Designing a minibinder against Phytoplasma ribosome-binding factor A

The chemical problem at this site was how to cover a narrow hydrophobic stripe with charges on either side. On the target, ribosome-binding factor A from Phytoplasma, a helix displayed isoleucines and leucines among acidic residues and lysines, next to a loop and strands bearing more charged groups. All structures and outcomes here were predicted by computer, and none was checked at the bench.

Target sequence: MKNISIQRRTSLIKELMVGIINNVIQNDQIGHISITDVELSNDLSFSTIYYTILKDSKENLLLVANLIKENKKRIRSQLANELKQIKKIPDLIFKYDRSYEEGAKIDKILKDLKE

Starting binder, 94 residues: QDDFEEYYRLIEIIAKLLIFKLKDKNKDYDKKLLREVYRLIKIFREVKEEFKKIFGKKNLSPKRKKYFEKRLIKALKKLFKRFLKLFEEIEGKQ

Predicted complex (target, then binder):
């Protein structure tokens, strides 16, 4: 069972990360980076940040992943500044959320079942 | 979770019954009905595969997994309704 303190920290990280990642990474080809979900480990050591972009070509997926890799320390530093009263700032793990692919297939299934 | 397993079992049962009734060589059933049953079985298999992908090692956020699970359950409910309609159509041709 996830305790309330972890849930509150997770929600705060999600709220802050949208602004932080889009301030640090500004690239017209990538556009806006959306944060779809955030996980925080029970010991607060790691936070997994799930993200998407609208223009999700193979080229753009590689580009955004590289931009995140290059700017990971800056992103974490800005998060630490926003969370000054929290004793431990987690290391960040970024994962691309592949929900669009699965959502499109599920939408097709539901369309095929329409009378 | 409970809704998924309930509809999954019901669909397996009614699909097998429909195939058995429509392949009975002592009865002359519309081939369109049999083709529709097989089409729905194919869609049912697609729903099963998507469920497996969502709860496998795919990079999906937990919130998205819950959302997709609800949509797949909706697909199962629609599948069951379609199979029931076909069953009623066959019984109404008695």
């Amino acid at each position: 069972m996830k305790n309330i303190s972890i849930q509150r920290r997770t929600s705060l990280i999600k709220e802050l990360m949208v602004g932080i990642i889009n301030n640090v990474i500004q690239n017209d080809q990538i556009g806006h980076i959306s944060i779809t979900d955030v996980e925080l480990s029970n010991d607060l050591s790691f936070s997994t940040i799930y993200y998407t972009i609208l223009k999700d070509s193979k080229e753009n997926l590689l580009l955004v992943a590289n931009l995140i890799k290059e700017n990971k320390k800056r992103i974490r530093s800005q998060l630490a500044n926003e969370l000054k009263q929290i004793k431990k700032i987690p290391d960040l793990i970024f994962k691309y959320d592949r929900s669009y692919e699965e959502g499109a297939k599920i939408d097709k299934i539901l369309k095929d079942l329409k009378e | 979770q409970d809704d998924f397993e309930e509809y999954y079992r019901l669909i397996e049962i009614i699909a097998k019954l429909l195939i058995f009734k429509l392949k009975d060589k002592n009865k002359d059933y519309d081939k369109k009905l049999l083709r529709e049953v097989y089409r729905l079985i194919k869609i049912f298999r697609e729903v099963k595969e998507e469920f497996k992908k969502i709860f496998g090692k795919k990079n999906l956020s937990p919130k998205r997994k819950k959302y997709f699970e609800k949509r797949l359950i909706k697909a199962l409910k629609k599948l069951f309704k379609r199979f029931l309609k076909l069953f009623e159509e066959i019984e109404g041709k008695q």

The binder laid its second and third helices along the target's Ile106, Ile109, Leu110 and Leu113, while the loop between them reached the target's Arg98. Each candidate was made from the baseline, meaning the best design so far, and compared with it.

The first candidate, R71Q+L72V+R82Y, was far inferior by the score. In the binder's third helix, Arg71 had formed a salt bridge with the target's Asp107, Leu72 had rested on Ile106, and Arg82 had hydrogen-bonded to the Leu113 backbone. Glutamine cannot form a salt bridge and valine has less reach, but no reliable pose emerged to show what mattered.

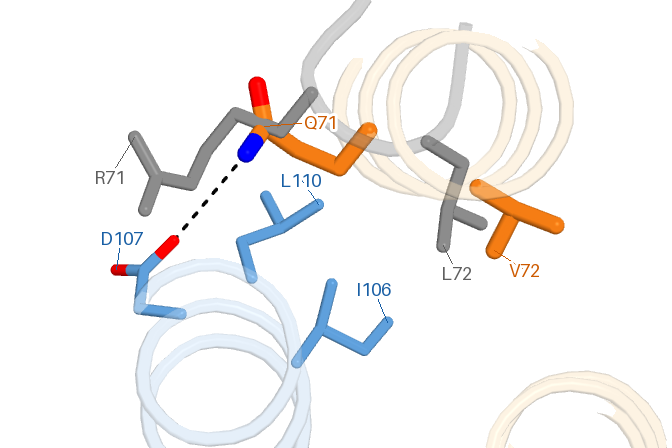
R71Q and L72V near Ile106, Asp107 and Leu110, with old side chains gray, new ones orange and target residues blue. Each close-up shows one of several predicted models, with close polar atoms joined by dashes; the text follows the consensus of the predictions, so the two can differ.

I43V+K81Y left the score about level, so the baseline stayed. In the second helix, the shorter Val43 still met the target's Leu113 but no longer Asp112, a contact that seemed dispensable. Position 81 had no lasting contact as either residue.

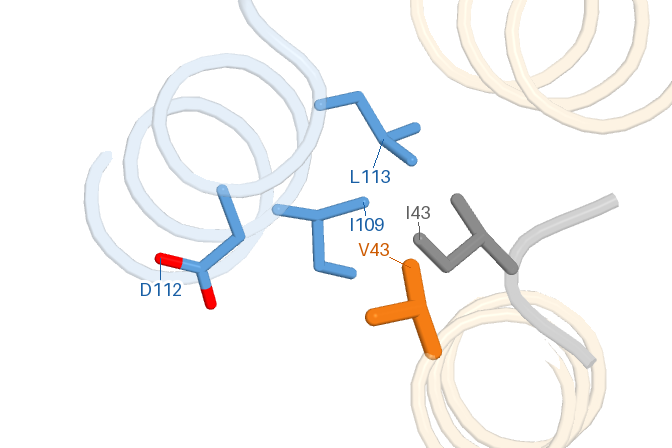
I43V beside the target's Ile109, Asp112 and Leu113.

E50Y+I54F+R64H proved inferior by the score. The binder's Glu50 had lain against the target's Lys105, uncomfortably near Glu102, while Ile54 grazed Ile106 and Arg64 covered Ser99. The new rings may have crowded the interface, although the pose was too uncertain to tell.

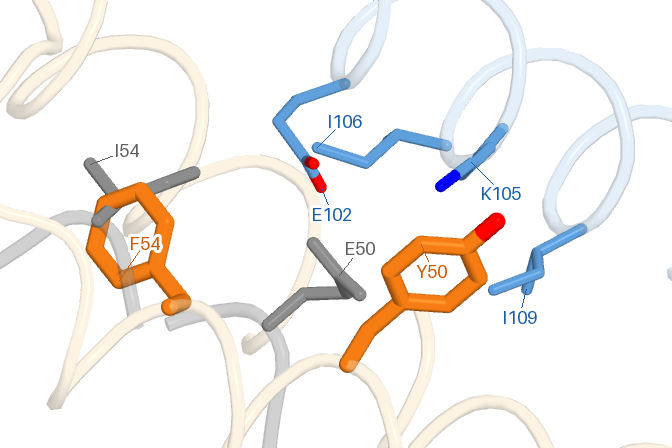
E50Y and I54F with the target's Glu102, Lys105, Ile106 and Ile109.

With F68H+L79A, the result was inferior to the baseline. The binder's Phe68 had spread across Ser99, Glu102, Gly103 and Ile106, and its Leu79 had met Leu113. Both substitutions removed hydrophobic surface, a plausible reason why no dependable pose was found.

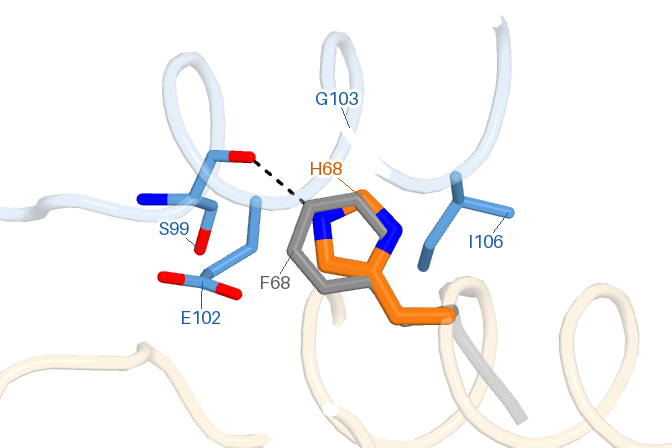
F68H at the target's Ser99, Glu102, Gly103 and Ile106.

The score barely moved for K53N+L60N, which was not kept. Asn53 removed a positive charge near the target's Lys105. In the loop, Asn60 traded leucine's packing on Arg98, Ser99 and Glu102 for a hydrogen bond to Ser99, so gains and losses may have cancelled.

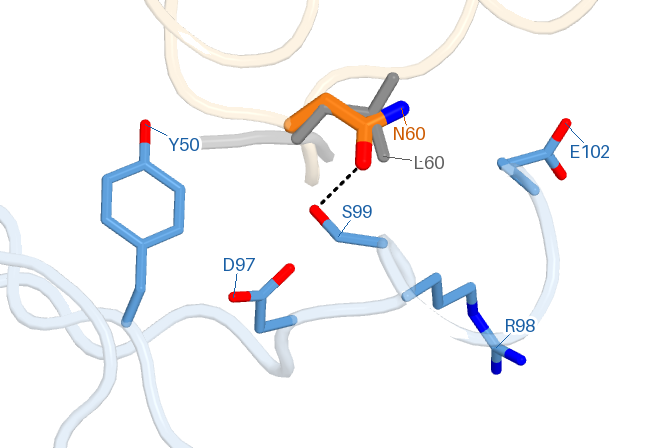
L60N near the target's Arg98, Ser99 and Glu102.

N59D+K78Q+K85R was roughly equal by the score and was also set aside. Asp59 preserved the bond to the target's Arg98, understandably, since it ran from backbone to backbone. Gln78 only brushed Leu113, where lysine had packed, and Arg85 lost a faint contact with Glu115, at no apparent net cost.

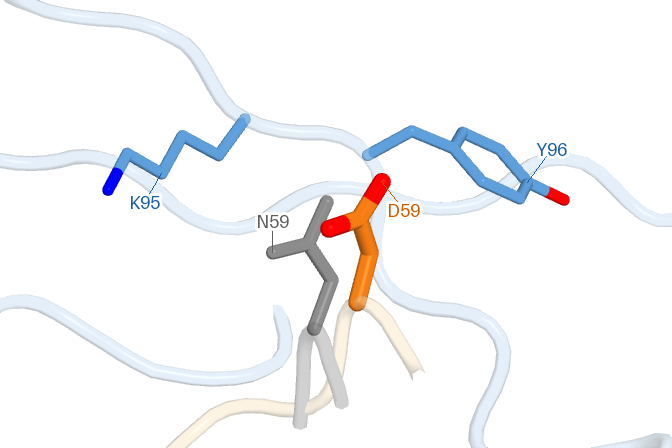
N59D beside the target's Lys95 and Tyr96.

R64M+R82K was superior by the score and became the baseline. Met64 lay on the target's Ser99 as arginine had, offering a flexible chain without the charge. Lys82 retained the hydrogen bond to the Leu113 backbone and packed against that residue instead of Glu115. A positive group suits the exposed carbonyls at a helix end, but either substitution could have supplied the gain.

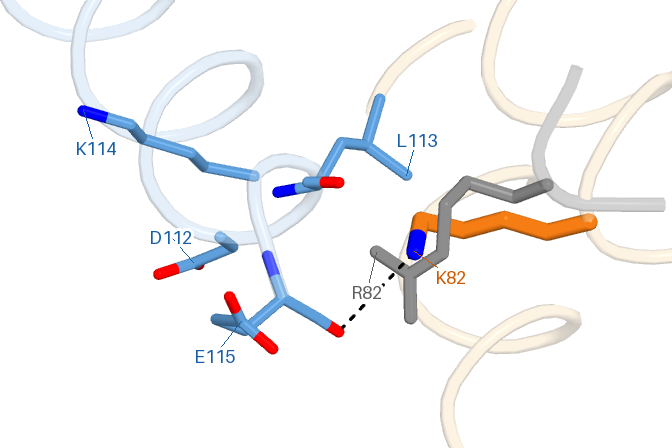
R82K by the target's Asp112, Leu113, Lys114 and Glu115.

Changing the same positions again, M64Y+K82F came out far inferior by the score and gave no trustworthy pose. Phenylalanine could not donate lysine's hydrogen bond to the target's Leu113, and tyrosine may have been too rigid for the space over Ser99.

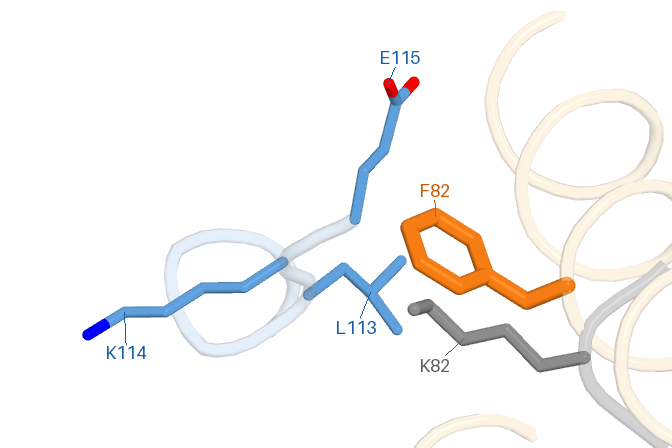
K82F with the target's Leu113, Lys114 and Glu115.

R39N+F68H was likewise far inferior. The binder's Arg39 had reached the backbone of the target's Asp112, probably too far for asparagine, and histidine again replaced the broadly packed Phe68. Without a credible pose, the blame could not be divided.

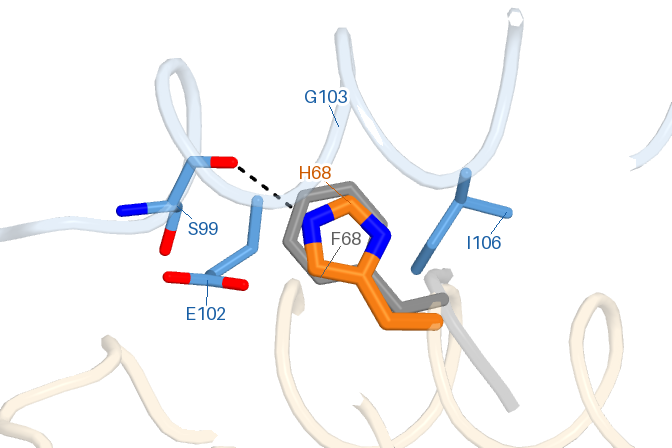
F68H facing the target's Ser99, Glu102, Gly103 and Ile106.

The score rated V47I+K58D+P62K superior, and all were carried forward. Ile47 brought a larger hydrophobic group to the target's Ile109. Asp58 only grazed Tyr50 and Lys95, while Lys62 made a backbone hydrogen bond to Glu39, perhaps using the amide hydrogen that proline lacks. The binder's Asn59 and Ser61 gained hydrogen bonds to the Tyr96 backbone and Asp37. This apparently outweighed packing lost at Leu110 and between the binder's Lys78 and Leu113.

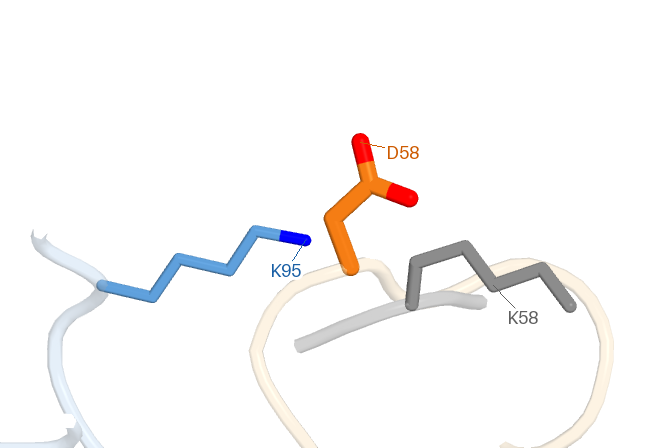
K58D next to the target's Lys95.

F55K+K63R was superior by the score and replaced the baseline. The binder's Lys63 had hardly reached the target's Asp37 and Glu39, whereas arginine, with its longer reach, formed a salt bridge with Asp37. That was the likeliest explanation, though position 55, which made no steady contact, could have acted indirectly. The binder's Ile54 also settled onto Glu102, and Lys57 came near the like charge of Lys105.

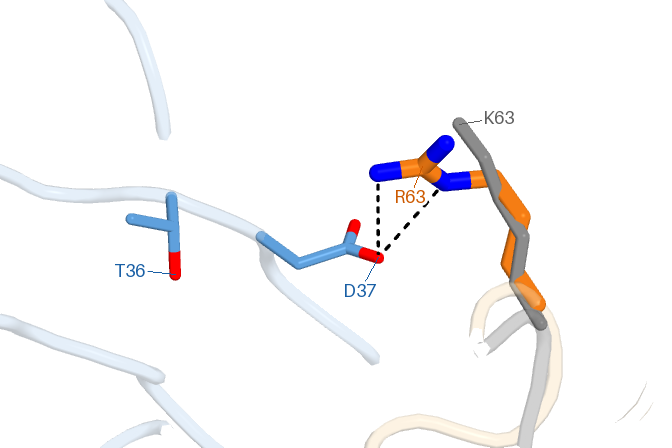
K63R with the target's Thr36 and Asp37.

For I54V+F68H, the score was inferior. Val54 nearly lost touch with the target's Glu102. His68 hydrogen-bonded to Ser99 and still met Glu102 and Ile106, but no longer covered Gly103. The new polar bonds seemingly did not repay the lost packing.

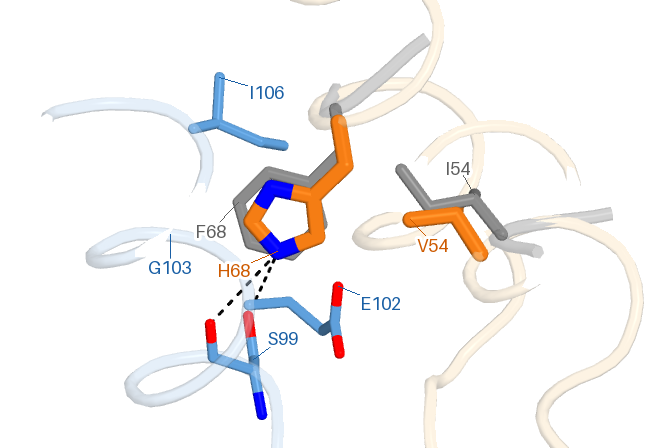
F68H and I54V around the target's Ser99, Glu102, Gly103 and Ile106.

E46S+L79P also finished inferior to the baseline. Ser46 removed a negative charge near the target's Asp112 but scarcely reached Ile109. Pro79 still touched Leu113, yet the binder's Lys82 lost its hold there and Arg71 left Ile106. This suggested that proline had distorted the third helix.

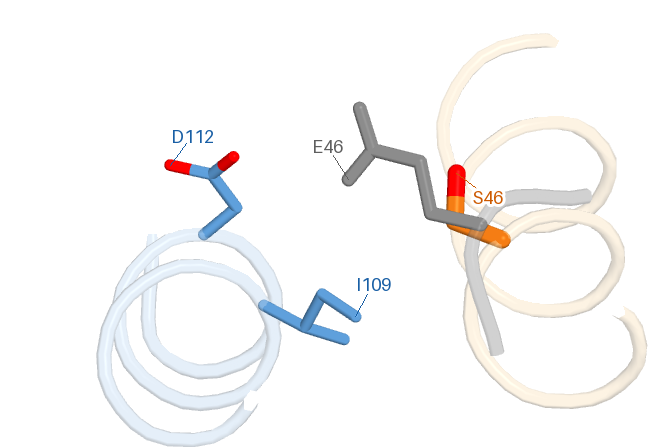
E46S near the target's Ile109 and Asp112.

By the score, L60Y+K82Q was far inferior. Tyr60 kept only the target's Arg98, giving up Ser99 and Glu102, and the binder's Lys57 lost a salt bridge to Glu102. The uncharged Gln82 bonded to the backbone of Lys114 instead of Leu113. Packing on Leu110 returned, evidently without making up for these changes.

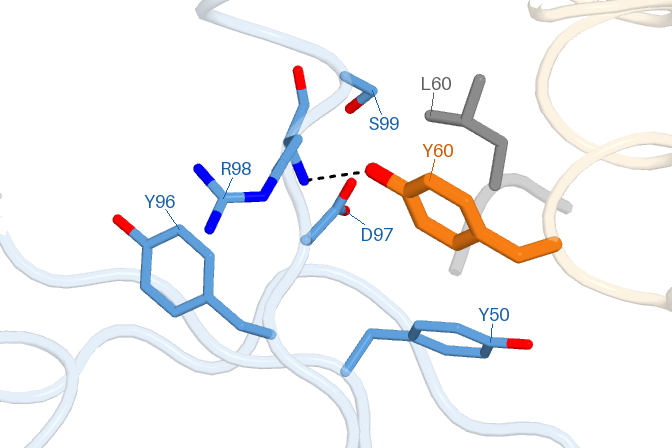
L60Y near the target's Tyr50, Arg98 and Ser99, with the old binder laid onto the new pose.

M64A+F68W turned out far inferior by the score. Ala64 was almost out of reach of the target's Ser99, and Trp68, despite its size, covered only Gly103 and Ile106. The binder's Asn59 also lost its backbone bond to Arg98, and Arg71 its packing on Ile106. The larger ring apparently could not replace what methionine and phenylalanine had provided together.

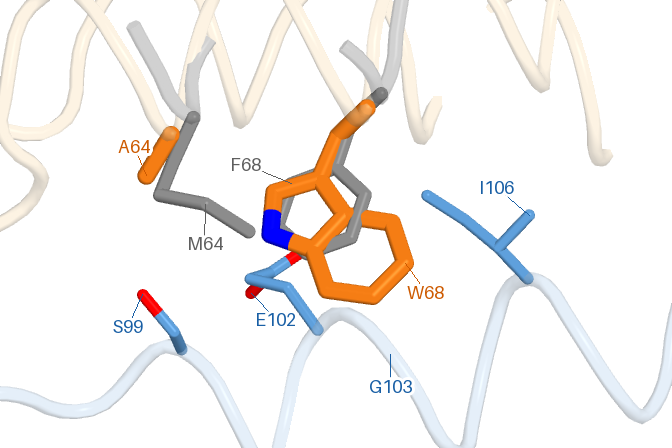
F68W and M64A over the target's Ser99, Glu102, Gly103 and Ile106.

E46A+L60I gave a superior score and was adopted. Ala46 kept the contact with the target's Ile109 while removing the negative charge near Asp112. Alanine also favors a helix more than serine, which had relieved the same repulsion but came paired with a proline. Ile60 packed only on Glu102, less broadly than leucine, so its contacts did not explain the gain.

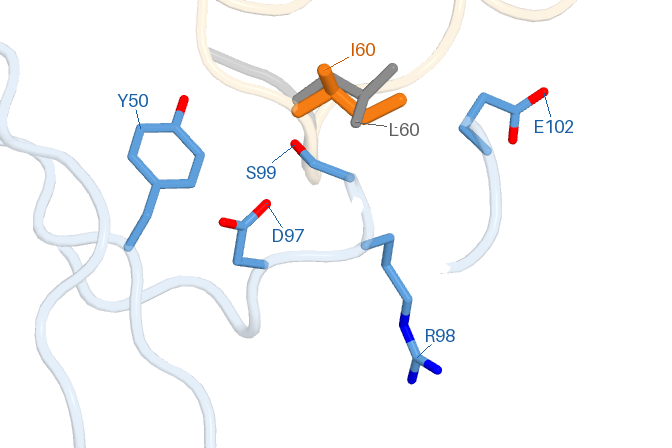
L60I beside the target's Arg98, Ser99 and Glu102.

On this baseline, F68H+L79A was again inferior by the score, this time with an interpretable pose. His68 bonded to the target's Ser99 backbone and met Ile106, but lost Glu102 and Gly103, while Ala79 barely reached Leu113. Ile60 gained contact with Ser99, yet the thinner packing on the target helix probably mattered more.

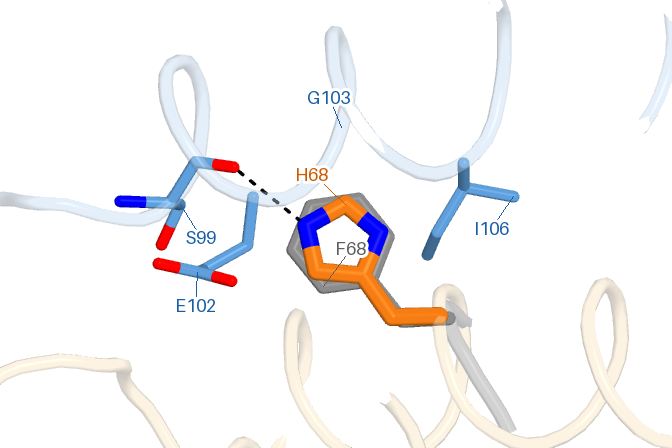
F68H against the target's Ser99, Glu102, Gly103 and Ile106.

The best design overall therefore carried E46A+V47I+F55K+K58D+L60I+P62K+K63R+R64M+R82K. It was far superior to the start by the score, and its interface was predicted with confidence.

Final binder: QDDFEEYYRLIEIIAKLLIFKLKDKNKDYDKKLLREVYRLIKIFRAIKEEFKKIKGKDNISKRMKKYFEKRLIKALKKLFKKFLKLFEEIEGKQ

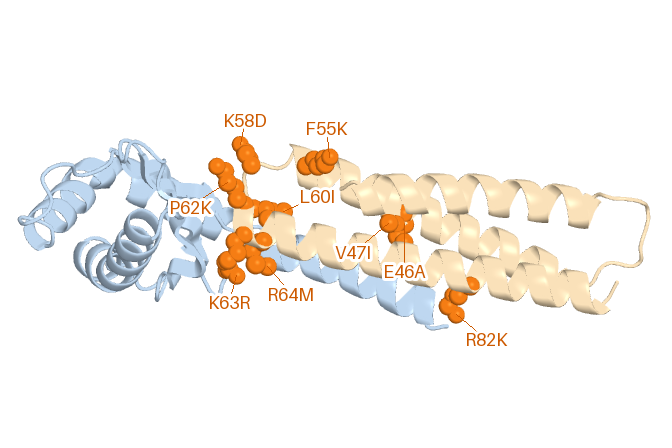
The final complex, with the target pale blue, the binder pale orange and side chains that differ from the start as orange spheres.

For this target, the predictions favor hydrophobic cover along the helix, with polar anchors at both ends. On the binder, that meant Phe68 over the target's Gly103 and Ile106, Leu72 on Ile106, Ala46 and Ile47 on Ile109, and Leu79 with isoleucine or valine at position 43 on Leu113. A flexible Met64 suited Ser99. At one end, the binder's Arg39 and Lys82 bonded to the target backbone, and midway Arg71 paired with Asp107. At the other end, positions 58, 59 and 62 made backbone hydrogen bonds, Ser61 and Arg63 engaged the target's Asp37, and Lys57 paired with Glu102.

The predictions argue against replacing Phe68 with histidine or tryptophan, against rings or alanine at binder position 64, tyrosine at 60, alanine or proline at 79, and losing the positive charge at 82. Because substitutions always came in groups, these are tendencies, and none was established for a single residue.